# Interface edits in a nanobody against nucleoid-associated protein BN778_00822

The target was nucleoid-associated protein BN778_00822 from the Terrabacteria group.

Target sequence: MNIQNLMAQAQKMQKEISKKKEEIDNTTFEGVSEWIKVEMNGKKEIEKVKVIFDGIIEEDDKEMLEDMIKIAVNDAVKKIDKEVENKMGAYGSSFNGLF

Starting nanobody, numbered sequentially along the chain: EVQLVESGGGLVQPGGSLRLSCAASGFTDNRVVMGWFRQAPGQEREFVAWISIKKGYTYYSDSAKGRFTISRDNAKNTVYLQMNSLKPEDTGVYFCAKGRRFSTSADRVDSWGQGTQVTVSS

All structures and outcomes described here were computational predictions, assessed at the binding interface rather than measured.

## Variant 1: Lys58, Trp59 and Tyr101

The nanobody with lysine in place of Thr58, tryptophan in place of Tyr59 and tyrosine in place of Arg101 ranked lower than its parent, the starting design. In the parent's CDR2, the Thr58 backbone hydrogen-bonded to target Glu34, and Tyr59 rested against target Ile71. In CDR3, Arg101 formed salt bridges with target Glu66 and Asp67. The variant could not be placed reliably on the target. Losing a positive charge beside those acids was a plausible cause, although no edit was isolated.

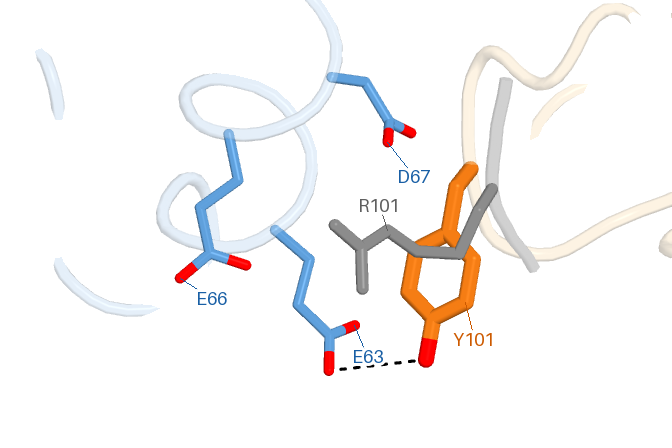
Tyrosine (new side chain, orange) in place of Arg101 (old side chain, gray), with target Glu63, Glu66 and Asp67 in blue. Only one of the repeated predictions is pictured each time, with dashes for its possible hydrogen bonds; some don't hold up in repeat predictions, and the text doesn't count them.

## Variant 2: Trp57

Tryptophan in place of Tyr57 was predicted to improve binding. Both side chains lay against target Glu34, Trp35, Phe53 and Met68, and the larger indole may have covered this mostly hydrophobic patch more fully. The gain came despite the loss of a hydrogen bond from the binder's Phe102 backbone to target Lys70. This variant became the parent.

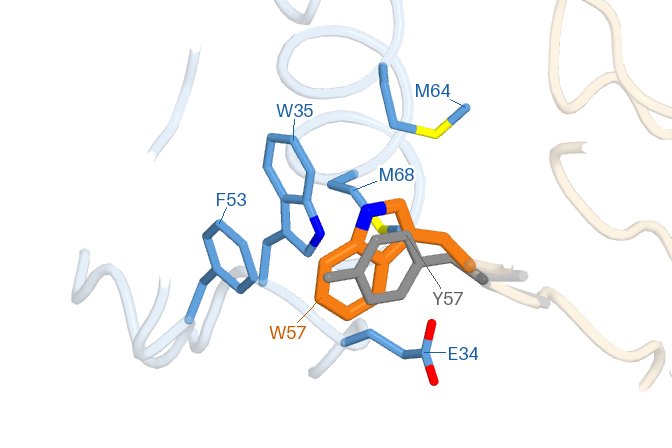
Tryptophan in place of Tyr57, with target Glu34, Trp35, Phe53, Met64 and Met68.

## Variant 3: His31, Arg59 and Thr101

Histidine in place of Arg31, arginine in place of Tyr59 and threonine in place of Arg101 were together expected to reduce affinity sharply. No dependable binding mode emerged. Arg31 in CDR1 had only grazed target Asp60, so the other edits seemed likelier causes. Arginine introduced a charge where a ring had met the nonpolar target Ile71, and threonine could not replace the salt bridges of Arg101.

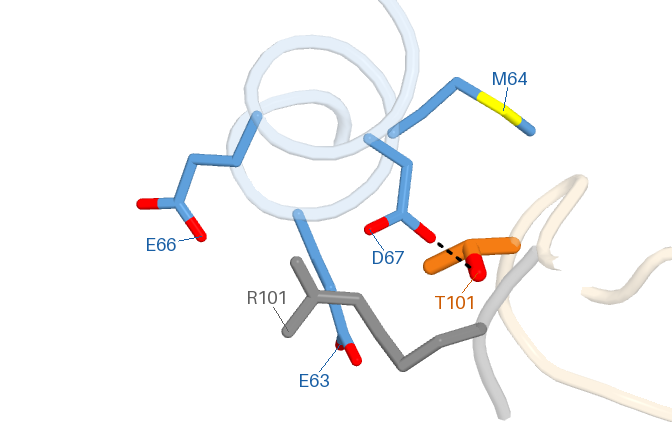
Threonine in place of Arg101, with target Glu63, Met64, Glu66 and Asp67.

## Variant 4: Leu100, Lys101 and Leu102

A variant with leucine in place of Arg100, lysine in place of Arg101 and leucine in place of Phe102 ranked far lower. In the parent, Arg100 brushed target Glu63, while Phe102 packed against target Met64, Asp67 and Ile71. Lysine kept the charge at position 101 without arginine's broad hydrogen-bonding group, and leucine kept position 102 hydrophobic without a ring. Either difference could have mattered, but the modelled complex was too uncertain to tell.

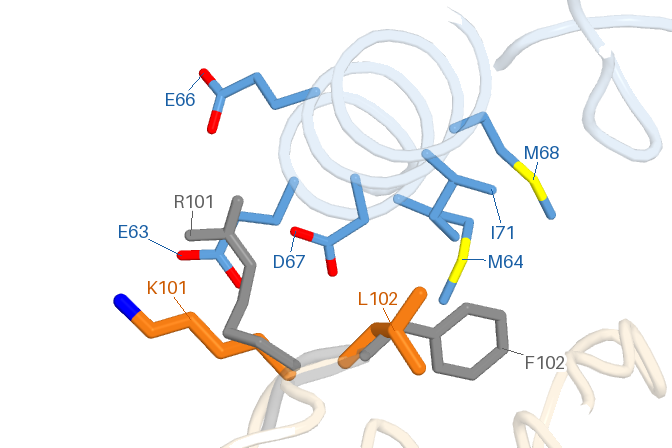
Leucine in place of Phe102 and lysine in place of Arg101, overlaid on the parent's pose near target Glu63, Met64, Asp67 and Ile71.

## Variant 5: Asp103

Aspartate in place of Ser103 in CDR3 was predicted to be harmful. Neither residue made a lasting contact with the target. Elsewhere, binder Trp57 lost its packing against target Glu34, while binder Val33, Lys54 and Phe102 gained contacts with target Met64, Glu58 and Met68, respectively. These shifts did not explain the decline, though added negative charge may have suited the acidic surface poorly.

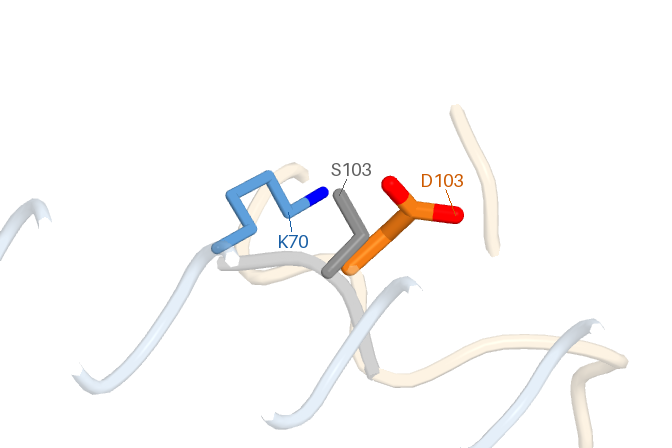
Aspartate in place of Ser103, with target Lys70.

## Variant 6: Ile102

Isoleucine in place of Phe102 was predicted to impair binding severely. The phenyl ring had lain along a target helix at Met64, Asp67 and Ile71, and without it the nanobody found no well-defined position. This single edit suggested that hydrophobicity alone was insufficient, perhaps because a shorter side chain, branched near the backbone, could not cover the same surface.

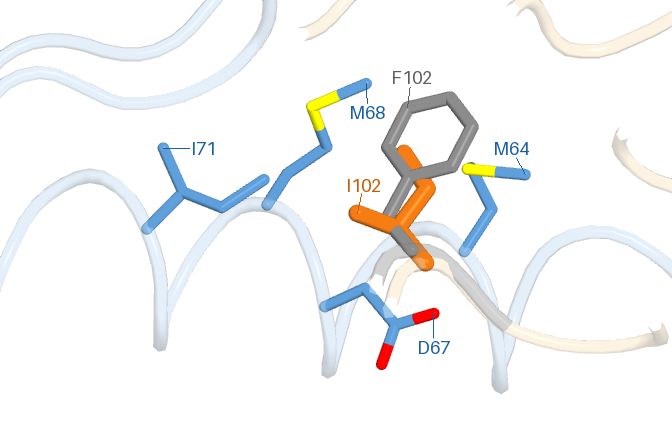
Isoleucine in place of Phe102, with target Met64, Asp67, Met68 and Ile71.

## Variant 7: Asp30, Tyr55 and Phe57

With aspartate in place of Asn30, tyrosine in place of Lys55 and phenylalanine in place of Trp57, the nanobody ranked lower. It also adopted a different pose. Lys55 had formed salt bridges with target Glu58 and Asp61, whereas Tyr55 had no stable partner. Phe57 met target Val32, Ser33 and Glu34, leaving target Trp35, Phe53 and Met68. Binder position 30 made no persistent contact in either design. Lost charge pairing may have allowed the shift, though the edits were not separated.

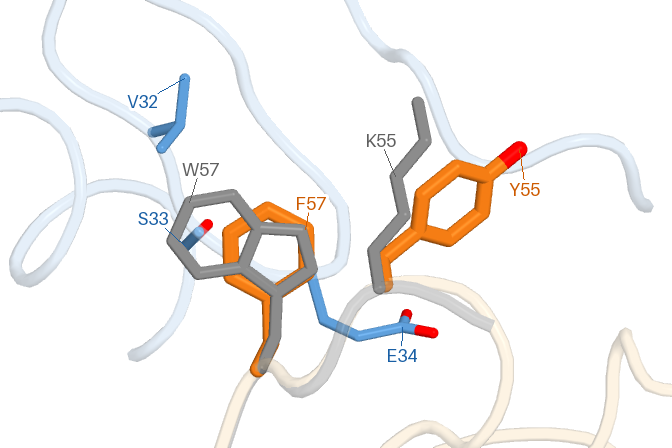
Phenylalanine in place of Trp57 and tyrosine in place of Lys55, with the parent overlaid on the new pose near target Val32, Ser33 and Glu34.

## Variant 8: His57, Lys58 and Trp102

The combination of histidine in place of Trp57, lysine in place of Thr58 and tryptophan in place of Phe102 was predicted to be very harmful. No reliable complex was obtained, and the cause remained open. Histidine offered less nonpolar surface to target Trp35, Phe53 and Met68, lysine may have disturbed the hydrogen bonding of Thr58 to target Glu34, and tryptophan may have been too bulky beside target Met64 and Ile71.

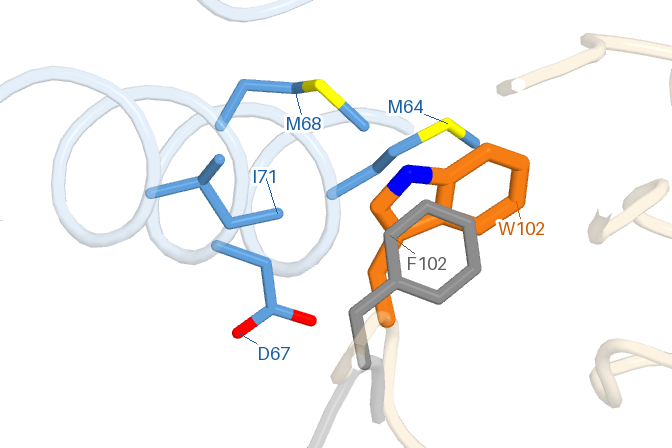
Tryptophan in place of Phe102, with target Met64, Asp67, Met68 and Ile71.

## Variant 9: Ile100

Isoleucine in place of Arg100 was expected to reduce affinity. The arginine had made only glancing contact with target Glu63, and isoleucine made none that persisted, although binder Phe102 gained packing against target Met68. A positive charge may have helped near this acidic helix even without close pairing.

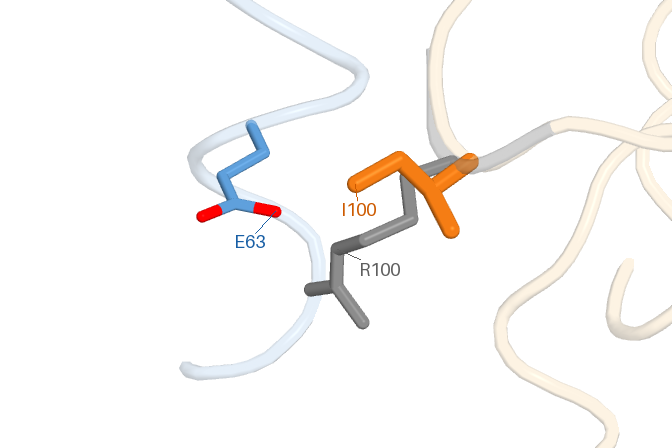
Isoleucine in place of Arg100, with target Glu63.

## Variant 10: Tyr58, His101 and Leu102

Tyrosine in place of Thr58, histidine in place of Arg101 and leucine in place of Phe102 were jointly predicted to impair binding greatly. The parent residues had, respectively, hydrogen-bonded to target Glu34, paired with target Glu66 and Asp67, and covered target Met64 and Ile71. The variant's placement was too uncertain to assign new contacts. Histidine, shorter than arginine and mostly neutral, probably matched the acids poorly, but any of the edits could have contributed.

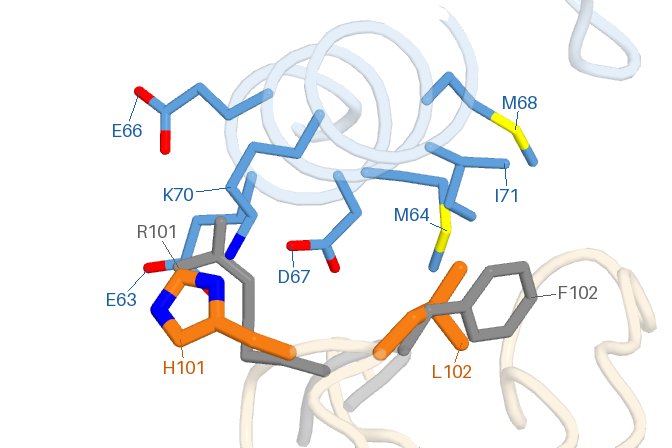
Leucine in place of Phe102 and histidine in place of Arg101, with target residues including Met64, Glu66, Asp67 and Ile71.

## Variant 11: His100

The variant with histidine in place of Arg100 ranked lower. A marginal contact with target Glu63 gave way to an equally marginal one with target Met64. Binder Val33, Lys54 and Lys55 gained contacts with the target's Met64, Glu58 and Ile56 backbone, respectively, which did not account for the result. As with isoleucine, the loss of positive charge was a reasonable explanation.

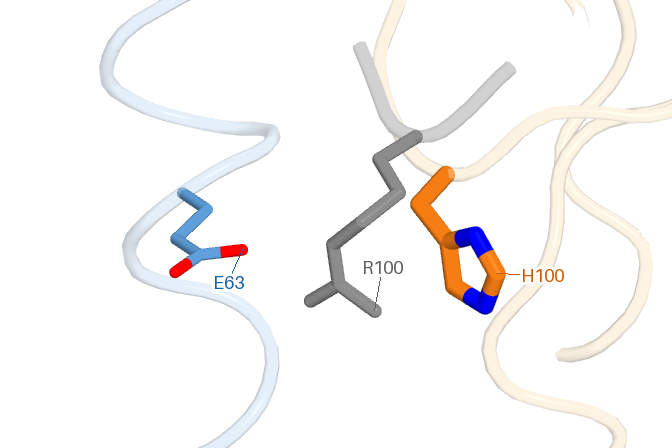
Histidine in place of Arg100, with target Glu63.

## Variant 12: Phe57

Phenylalanine in place of Trp57 was predicted to be harmless, ranking about level with the parent. Its ring kept the contacts with target Glu34, Trp35, Phe53 and Met68. The patch thus appeared to accept different aromatic residues, and tryptophan's earlier advantage may have owed less to size than to removal of the tyrosine hydroxyl. The parent retained Trp57.

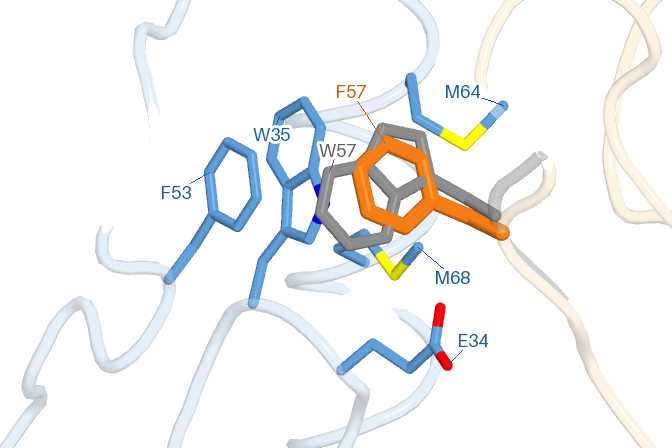
Phenylalanine in place of Trp57, with target Glu34, Trp35, Phe53, Met64 and Met68.

## Variant 13: Tyr57, Trp59 and Ser104

Tyrosine in place of Trp57, tryptophan in place of Tyr59 and serine in place of Thr104 were together expected to enhance affinity greatly. Tyr57 occupied the same patch as before, Trp59 took over the packing against target Ile71, and position 104 in CDR3 still lacked a steady contact. Binder Lys55 gained a salt bridge with target Asp60, binder Arg101 gained one with target Glu63, and the binder's Phe102 backbone regained its hydrogen bond to target Lys70.

Because tyrosine had earlier ranked below tryptophan at position 57, a broader ring over target Ile71 was the most plausible source of the gain. However, Trp59 was never tested alone, and Ser104 could have acted through loop shape. In variant 1, the accompanying edits may have masked any benefit of Trp59. All three edits were carried into the new parent.

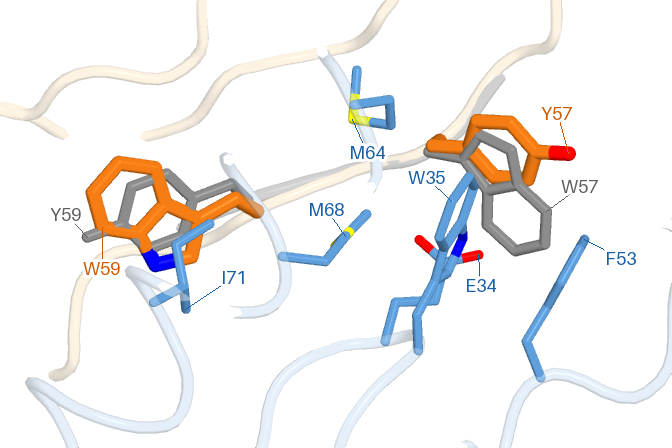
Tyrosine in place of Trp57 and tryptophan in place of Tyr59, with target residues including Trp35, Phe53, Met68 and Ile71.

## Variant 14: Leu101

Leucine in place of Arg101 was predicted to be highly harmful. Arginine had formed salt bridges with target Glu63, Glu66 and Asp67 and hydrogen-bonded to the backbone of Glu63. Leucine could supply neither kind of interaction, and no convincing bound arrangement was found. This isolated edit supported the inference that losing Arg101 had hurt the earlier combinations.

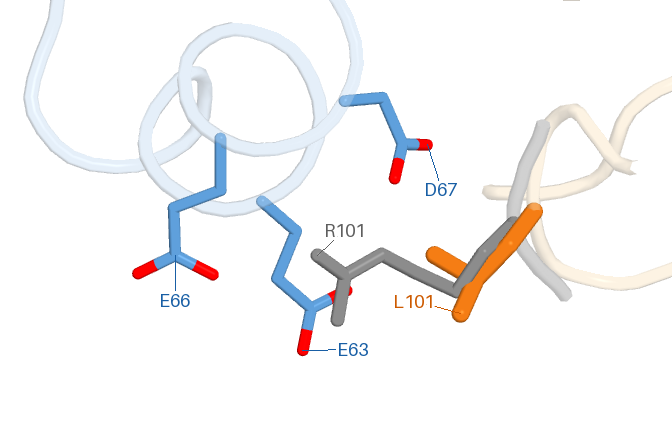
Leucine in place of Arg101, with target Glu63, Glu66 and Asp67.

## Variant 15: Gln102

With glutamine in place of Phe102, the nanobody ranked far lower. Phenylalanine had rested against target Met64, Asp67 and Ile71 while its backbone hydrogen-bonded to target Asp67 and Lys70. The variant could not be positioned with confidence, probably because a polar amide was a poor match for this largely nonpolar surface.

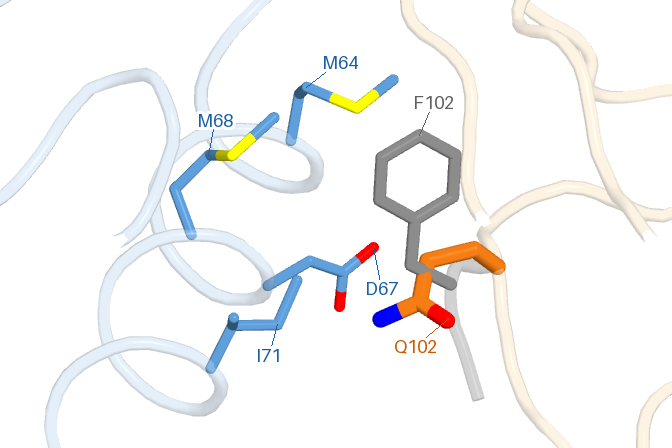
Glutamine in place of Phe102, with target Met64, Asp67, Met68 and Ile71.

## Variant 16: Phe57, Tyr59 and Met102

Phenylalanine in place of Tyr57, tyrosine in place of Trp59 and methionine in place of Phe102 were together predicted to impair binding. Each position kept its packing partners, but the Met102 backbone lacked the hydrogen bond to target Lys70. Binder Lys55 lost its salt bridge with target Asp60 and its packing against target Asp61, and binder Arg101 lost its salt bridge with target Glu63. Flexible methionine appeared able to follow the surface that phenylalanine had covered, but its effect could not be separated from the other edits, including the removal of Trp59.

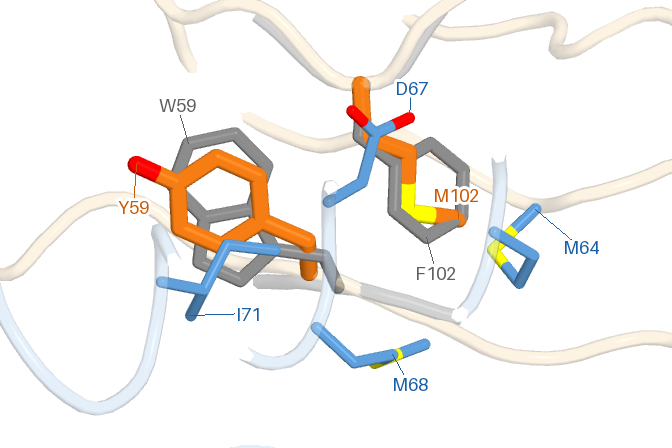
Methionine in place of Phe102 and tyrosine in place of Trp59, with target Met64, Asp67, Met68 and Ile71.

## Final design

Variant 13 was the best overall and ranked far higher than the starting design, with a moderately confident predicted interface. Because position 57 had returned to tyrosine, its net edits were tryptophan in place of Tyr59 and serine in place of Thr104.

Final sequence: EVQLVESGGGLVQPGGSLRLSCAASGFTDNRVVMGWFRQAPGQEREFVAWISIKKGYTWYSDSAKGRFTISRDNAKNTVYLQMNSLKPEDTGVYFCAKGRRFSSSADRVDSWGQGTQVTVSS

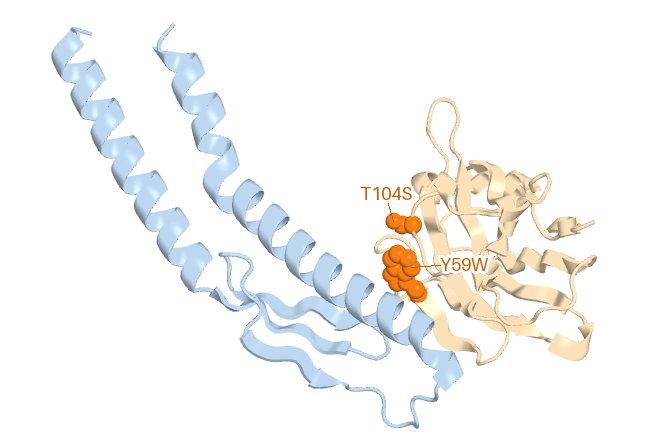
The final complex, with the target in pale blue, the binder in pale orange and side chains that differ from the start as orange spheres.

## What the predictions favored

The predictions favored aromatic side chains on the target's hydrophobic patches. Binder position 57 accepted tyrosine, phenylalanine or tryptophan against target Trp35, Phe53 and Met68. Position 59 carried tryptophan over target Ile71 in the best design, alongside Ser104. Position 102 was more selective and did best with phenylalanine against target Met64 and Ile71.

Around these rings, the predictions favored positive charge facing the target's acids. Binder Arg101 paired with target Glu63, Glu66 and Asp67, and every variant lacking it ranked lower. Binder Arg100, which formed a salt bridge with target Glu63 in the final design, outranked both replacements tested alone. Binder Lys54 and Lys55 met the acidic cluster of target Glu58, Asp60 and Asp61. The binder's Thr58 backbone bonded to target Glu34, and its framework Asp62 paired with target Lys78 despite lying near target Asp75. None of these last four binder positions was edited alone.

The edits to avoid, on these predictions, were removal of either CDR3 arginine at positions 100 and 101, isoleucine or glutamine at position 102, and aspartate at position 103.